The target is a cysteine proteinase inhibitor from a flowering plant (Mesangiospermae), possibly a single domain of it.

Target sequence: MLQAVATNDPVVQDAADHAVKTIQQRSNSLLPYELKEIVHANAEVLEDFAKLNMVLKVKRGDKEEKFEVEVHHKNEGTYHVNHMEQDHS

Starting nanobody, numbered sequentially along the chain: EVQLVESGGGLVQAGGSLRLSCAASGFISSINNFYWYRQAPGKEREWVAAIMFVAFTSYADSVKGRFTISRDNSKNTVYLQMNSLKPEDTAVYYCNVREEAGVNDGNEYWGQGTQVTVSS

Predicted structure:
């Protein structure tokens, strides 16, 4: 069951930081991506991991971009970005 | 009102171990998320470990594989087992409790902290 999680939660912030690194790595941009805001976050705890669904505002140079990300967090502390999609609307 | 009391800090040589405890009292039956933070002199307080949704654990990169958070619900107590300690782990360690999202009145509670000093 998905539960809303505070956007200032340290685990949400850590997961968002890892997601931004993934966005950077998959892009061809020479400009760095910076996390500007976590718009909202939801979590669902499953048997082997937590699923974190977040909407992130990031900044690349002078442009603001919005991403929807699904991040899986395993108990051993690794993050995997299972899905990410730039919101162009 | 929730009160948190940390204990277990001290002086230890590098490579050693310590176990911190955080005893919670008061009304905490609705609180599922416990956190450890630390603050070294002259530095910002940083997150170390969390136990969330009753039993899900998470760690900052700097402590993964060395620190373990756990809880004993029968005692309302959270622990931080710290192994393979390094001088860089020297800090005041704080226990923190947060209610889940949807609570507007700032239900976030902190202990007084316990000093951990790791000598080289």
């Amino acid at each position: 069951m998905l539960q809303a999680v505070a956007t200032n939660d340290p685990v949400v912030q850590d997961a968002a930081d890892h997601a931004v690194k993934t966005i950077q790595q998959r892009s061809n941009s020479l400009l760095p991506y910076e996390l500007k805001e976590i718009v909202h976050a939801n979590a669902e705890v499953l048997e082997d991991f937590a699923k974190l669904n977040m909407v992130l505002k990031v900044k690349r140079g002078d442009k603001e971009e919005k991403f929807e990300v699904e991040v899986h967090h395993k108990n051993e502390g690794t993050y995997h970005v299972n899905h990410m999609e730039q919101d162009h609307s | 009102e929730v009160q948190l009391v940390e204990s277990g800090g001290g002086l230890v040589q590098a490579g050693g171990s310590l176990r911190l405890s955080c005893a919670a009292s008061g009304f905490i039956s609705s609180i599922n998320n416990f956190y450890w933070y630390r603050q070294a002199p002259g530095k910002e307080r940083e997150w170390v470990a969390a136990i969330m949704f009753v039993a899900f654990t998470s760690y900052a990169d700097s402590v993964k594989g060395r620190f373990t958070i756990s809880r004993d619900n029968s005692k309302n107590t959270v622990y931080l087992q710290m192994n393979s300690l390094k001088p860089e782990d020297t800090a005041v360690y704080y226990c923190n409790v947060r209610e889940e999202a949807g609570v507007n009145d700032g239900n976030e509670y902190w202990g007084q902290g316990t000093q951990v000093t790791v000598s080289s």

All structures and effects of swaps are computed predictions, not measurements.

## Design 1

Problem: In the binder's CDR2, F56 rests against target F49, A50 and H73, while S58 touches target V11 and hydrogen-bonds to H73. What do F56L and S58G do?

Solution: The pair scores below the starting design, which remains the reference. No reliable pose emerges, perhaps because both swaps remove surface near target H73.

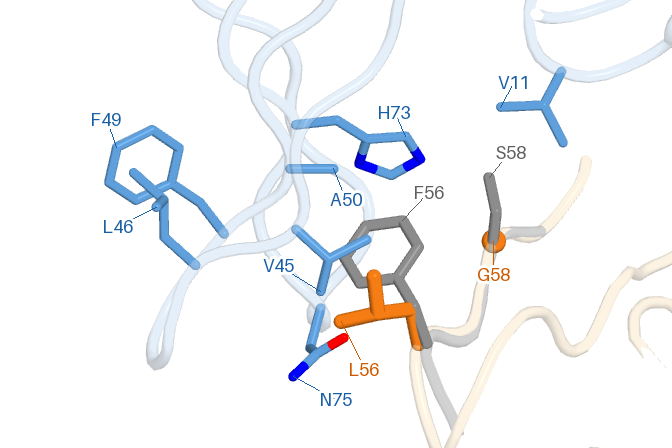
F56L and S58G overlaid on the reference pose near target V11, F49 and H73, with old side chains gray, new ones orange and target residues blue. Dashes in these pictures mark polar contacts in a single prediction; the text follows the consensus of the predictions, so the two can differ.

## Design 2

Problem: Binder N32, in CDR1, makes no steady contact; S58 meets target V11 and H73. How do N32D and S58Y fare?

Solution: Predicted affinity increases, and both swaps enter the reference. Y58 trades the hydrogen bond for ring packing, the likelier cause since D32 stays uninvolved. Binder F56 leaves target H73, but the T57 backbone now bonds to it, and binder R98 and N104 bond to target N8.

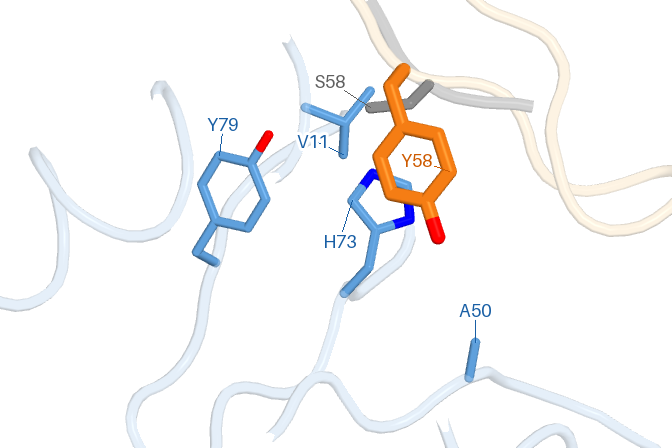
S58Y beside target V11, H73 and Y79.

## Design 3

Problem: Binder Y58 lies against target V11 and H73, A50 grazes target V11, and A101 in CDR3 grazes target A4. What follows from A50P, Y58G and A101S?

Solution: The calculation strongly disfavors them and finds no dependable pose. Glycine removes the ring, and proline may distort the binder's strand.

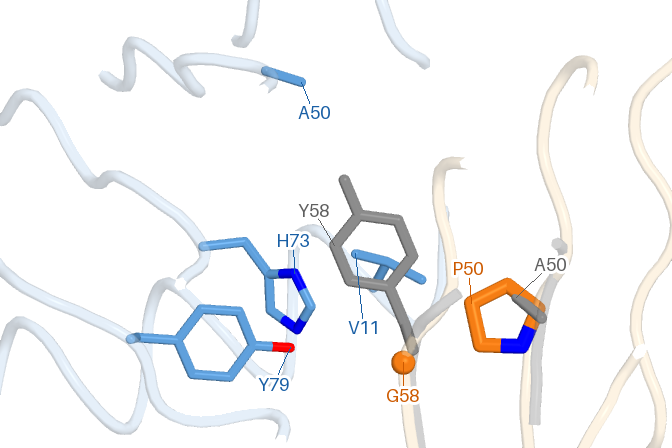
Y58G and A50P overlaid on the reference pose near target V11 and H73.

## Design 4

Problem: Binder M52 contacts target D9 and V11, while A101 only brushes target A4. What happens with M52Y and A101W?

Solution: Predicted affinity decreases sharply, and the pose is uncertain. Either bulky ring could crowd the target's N-terminal loop.

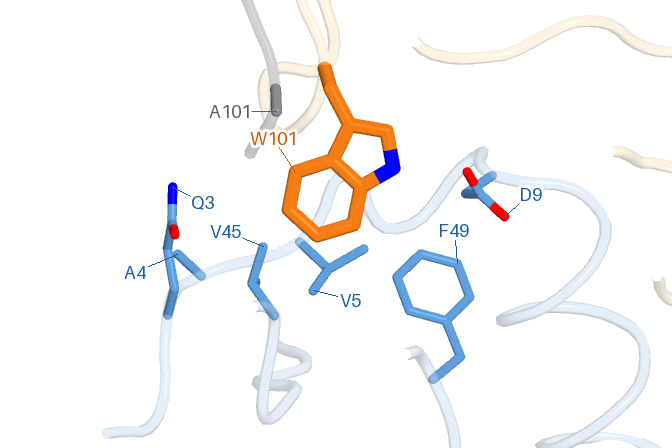
A101W near target Q3, A4 and V5.

## Design 5

Problem: Binder Y58 covers target V11 and H73, and V103 skims target A6. Where do Y58R and V103I land?

Solution: They come out far behind in the prediction, without a trustworthy pose. A flexible, charged arginine probably suits the nonpolar target V11 poorly.

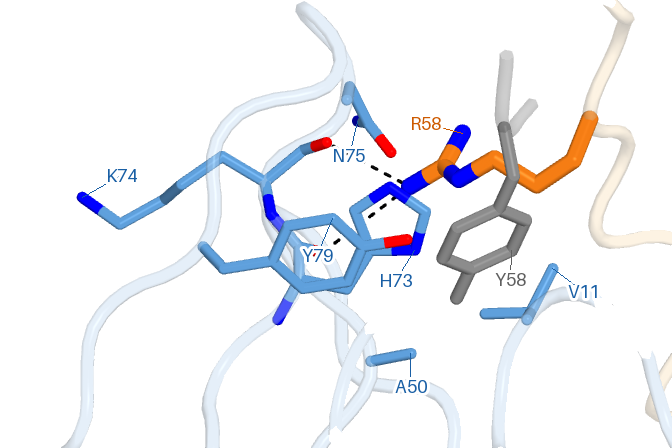
Y58R near target V11, H73 and Y79.

## Design 6

Problem: Binder N104 hydrogen-bonds to target T7 and N8, and Y58 sits on target V11 and H73. What about Y58T and N104T?

Solution: The pair is predicted to be strongly deleterious. T58 touches target V11 and bonds to H73, but T104 holds nothing steadily, and binder M52, F53 and T57 lose contacts. Threonine may be too small at both sites.

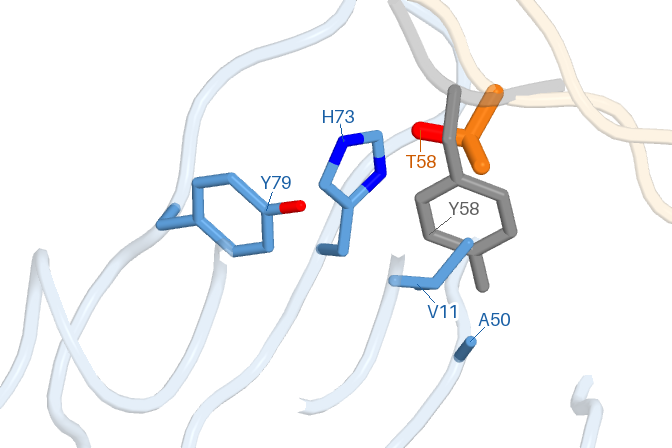
Y58T beside target V11 and H73.

## Design 7

Problem: Binder F53 nestles among target Q3, V5, A43, V45 and A50; A101 is at the edge of target A4. How do F53L and A101G compare with the reference?

Solution: They score far below it, with no reliable pose. Leucine may underfill this largely hydrophobic patch, and glycine may loosen CDR3.

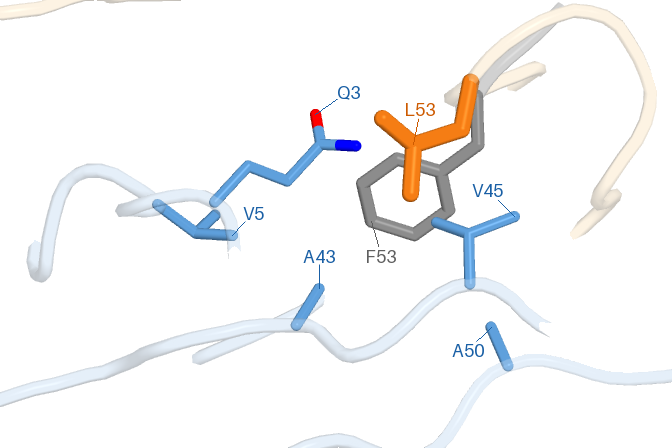
F53L overlaid on the reference pose among target V5, A43 and V45.

## Design 8

Problem: Binder Y35, in CDR1, hydrogen-bonds to target D9 and leans on D9 and P10; V103 grazes target A6. What do Y35F and V103T bring?

Solution: Predicted affinity decreases greatly. F35 keeps only target P10, while T103 still grazes A6, so the missing hydroxyl is the likelier cause.

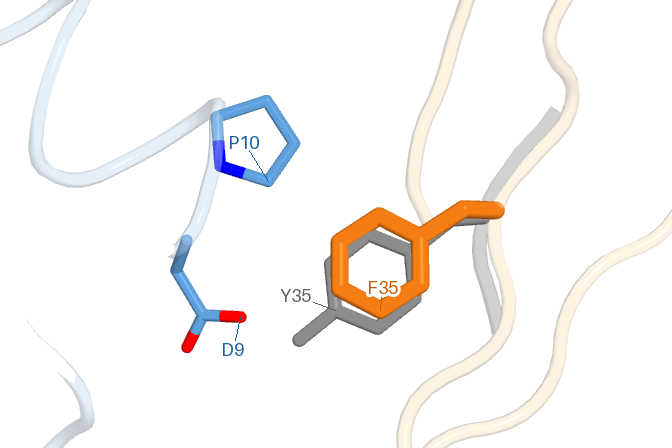
Y35F beside target D9 and P10.

## Design 9

Problem: Binder F53 occupies the patch around target V45, and R98 in CDR3 hydrogen-bonds to target N8. What is the effect of F53Y and R98H?

Solution: They are heavily disfavored by the calculation, and no pose is convincing. A hydroxyl may be costly in that nonpolar patch, and histidine may not reach target N8.

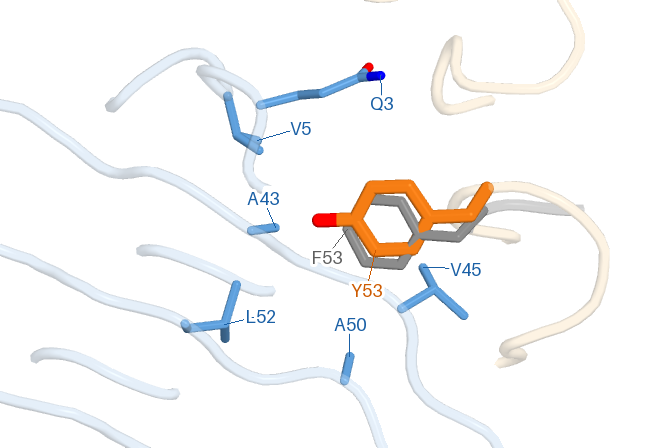
F53Y among target V5, A43, V45 and L52.

## Design 10

Problem: Binder T57 bonds through its backbone to target H73, and Y58 contacts target V11 and H73. How do T57Q and Y58L perform?

Solution: This design comes out behind in the prediction. The Q57 backbone bonds to target N75 instead, and binder M52 loses target D9. L58 keeps both partners, though perhaps less snugly than a flat ring.

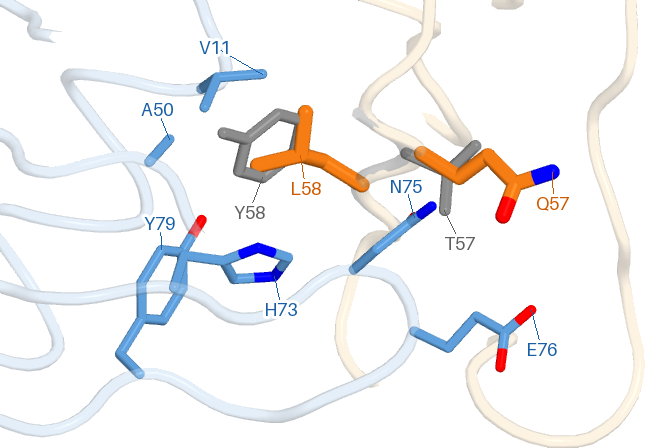
Y58L and T57Q near target V11, H73 and N75.

## Design 11

Problem: Binder Y58 rests on target V11 and H73, while N107 in CDR3 has no steady partner. What do Y58F and N107R change?

Solution: They are predicted to be beneficial and join the reference. F58 also reaches target Y79, R107 stays unengaged, and binder F53 loses target Q3. The site seems to want the ring without needing its hydroxyl, though the swaps are not tested apart.

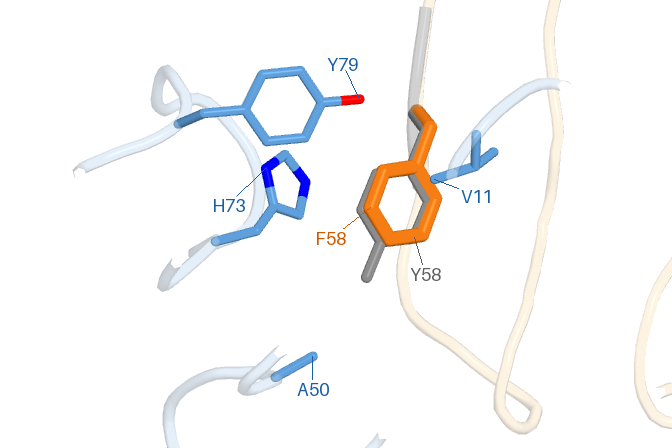
Y58F beside target V11, H73 and Y79.

## Design 12

Problem: Binder F53 fills the patch around target V45, the A55 backbone bonds to target N75, and F58 contacts target V11, H73 and Y79. What comes of F53I, A55T and F58H?

Solution: The trio scores far below the reference and gives no dependable pose. Isoleucine and the more polar histidine may both be poor substitutes for a phenyl ring.

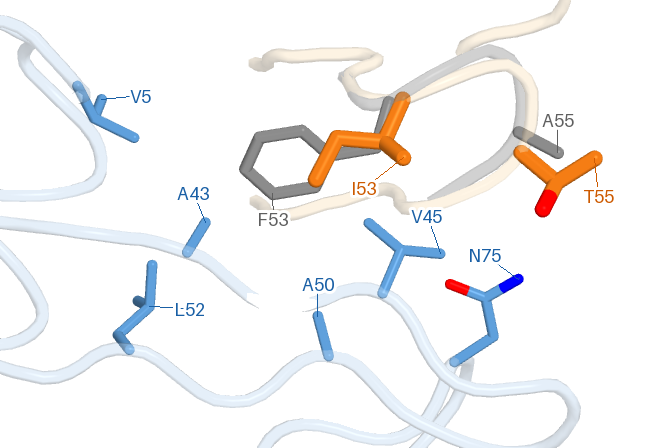
F53I and A55T overlaid on the reference pose near target V45 and N75.

## Design 13

Problem: Binder T57 hydrogen-bonds to target H73 and N75, F58 spans target V11, H73 and Y79, and N104 holds target T7 and N8. How do T57I, F58V and N104T fare?

Solution: Predicted affinity decreases steeply. I57 and T104 lose their hydrogen bonds, and V58 falls short of target Y79. Any of these losses could contribute.

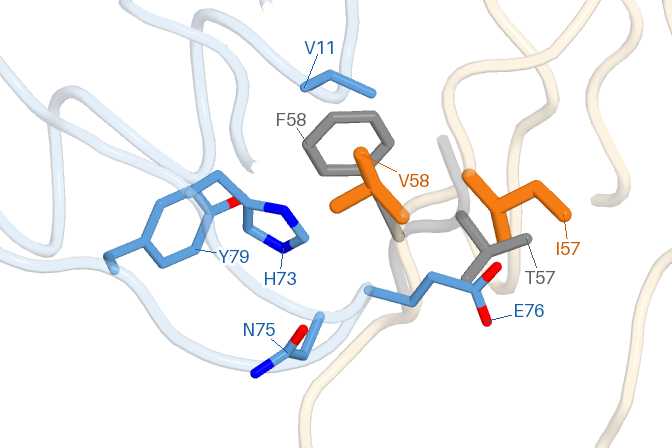
F58V and T57I near target V11, H73, N75 and Y79.

## Design 14

Problem: Binder M52 touches target D9 and V11, F58 also meets V11, and N104 bonds to target T7 and N8. What happens with M52V, F58T and N104T?

Solution: They are predicted to be highly deleterious, and the pose is unresolved. Shorter side chains plausibly leave target V11 uncovered and N8 without a partner.

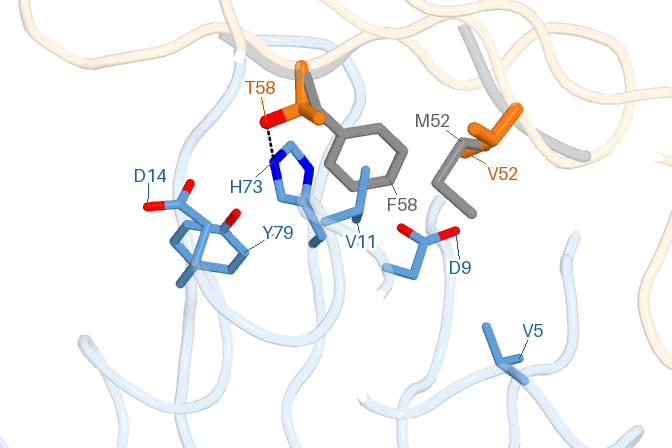
F58T and M52V around target D9, V11 and H73.

## Design 15

Problem: Binder I31 in CDR1 and D105 in CDR3 lack steady contacts, and the A55 backbone bonds to target N75. What do I31S, A55S and D105S do?

Solution: The calculation favors them, and all three pass into the reference. S55 keeps the backbone bond, S31 and S105 remain uninvolved, and binder F53 regains target Q3. These small contact changes do not clearly explain the gain.

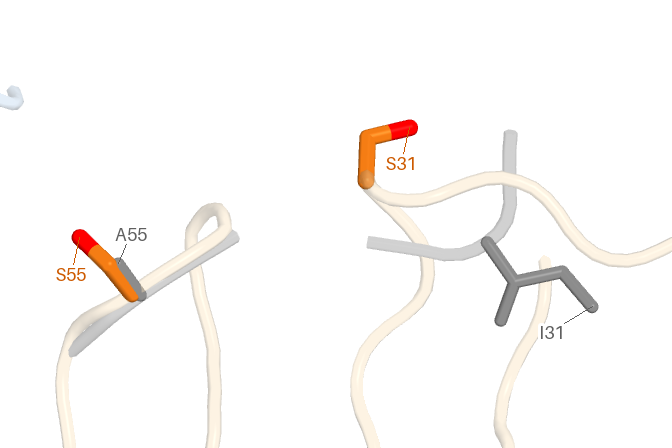
A55S and I31S, with no target residue close enough to draw.

## Design 16

Problem: Binder F53 contacts target Q3, V5, A43, V45 and L52, R98 bonds to target N8, and N104 to T7 and N8. Where do F53L, R98Y and N104T land?

Solution: They score below the reference. L53 keeps only target A43 and V45, and neither Y98 nor T104 finds a steady partner. Both thinner packing and lost hydrogen bonds probably matter.

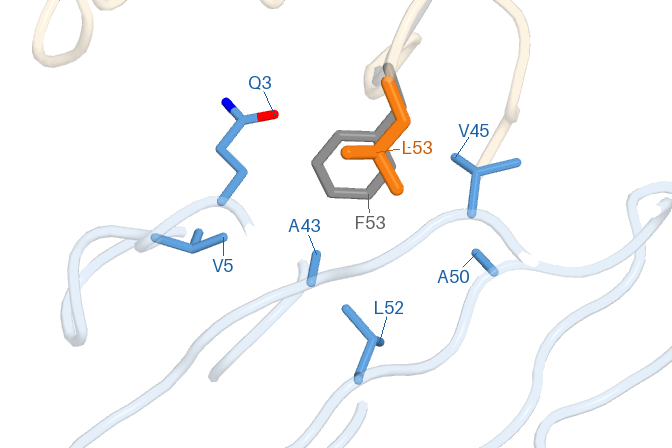
F53L among target V5, A43, V45 and L52.

## Design 17

Problem: Binder T57 hydrogen-bonds to target H73 and N75, and G102 in CDR3 skims target A4, V5 and A6. What follows from T57I and G102S?

Solution: This design comes out far behind in the prediction. I57 keeps a backbone bond to target N75 and gains E76, but loses H73 and the side-chain bond. S102 skims the same residues. Binder F53, F58 and R98 lose target L52, Y79 and N8 respectively, suggesting that the whole binder shifts.

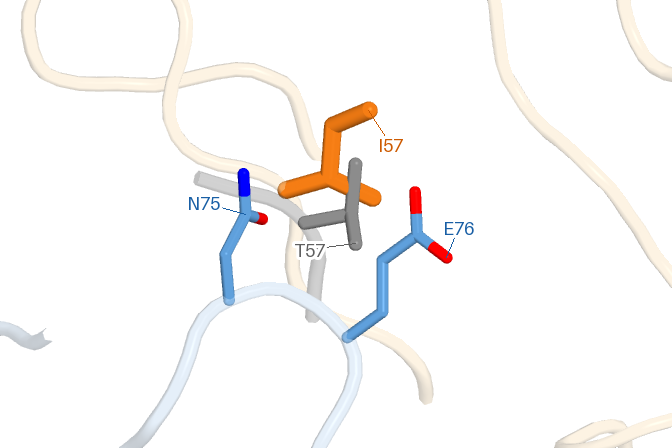
T57I beside target N75 and E76.

## What the target wants

Design 15 is the best overall and scores far above the start, with a confidently predicted interface. It carries I31S, N32D, A55S, S58F, D105S and N107R.

Final sequence: EVQLVESGGGLVQAGGSLRLSCAASGFISSSDNFYWYRQAPGKEREWVAAIMFVSFTFYADSVKGRFTISRDNSKNTVYLQMNSLKPEDTAVYYCNVREEAGVNSGREYWGQGTQVTVSS

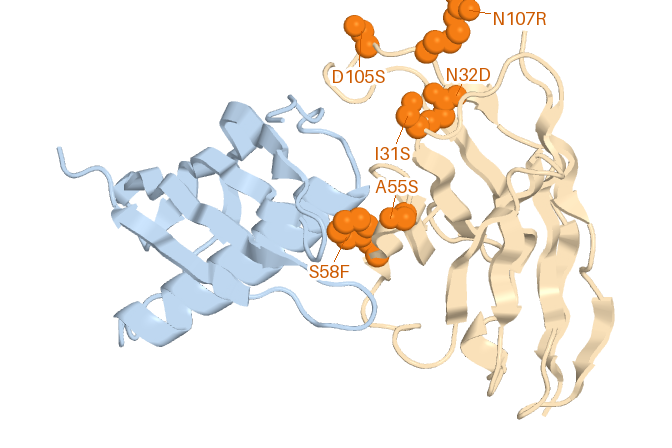
The final complex, with the target pale blue, the binder pale orange and side chains that differ from the start as orange spheres.

Because every design combines swaps, preferences at single positions are inferences. The predictions favor an aromatic CDR2: F53 on the hydrophobic patch of target V5, A43, V45 and L52, F56 against target V45 and F49, and F58, or else tyrosine, over target V11 and H73. Binder M52 and framework W47, which is never varied, also cover target V11.

Around this core, the predictions favor well-placed hydrogen bonds: binder Y35 to target D9, T57 to target H73 and N75, R98 to target N8, and N104 to target T7 and N8.

They disfavor designs with small, aliphatic, charged or histidine side chains at binder position 58, and those that replace F53 or M52, even conservatively. Designs that remove the hydroxyls of Y35 or T57, or the hydrogen-bonding side chains of R98 or N104, also fall behind.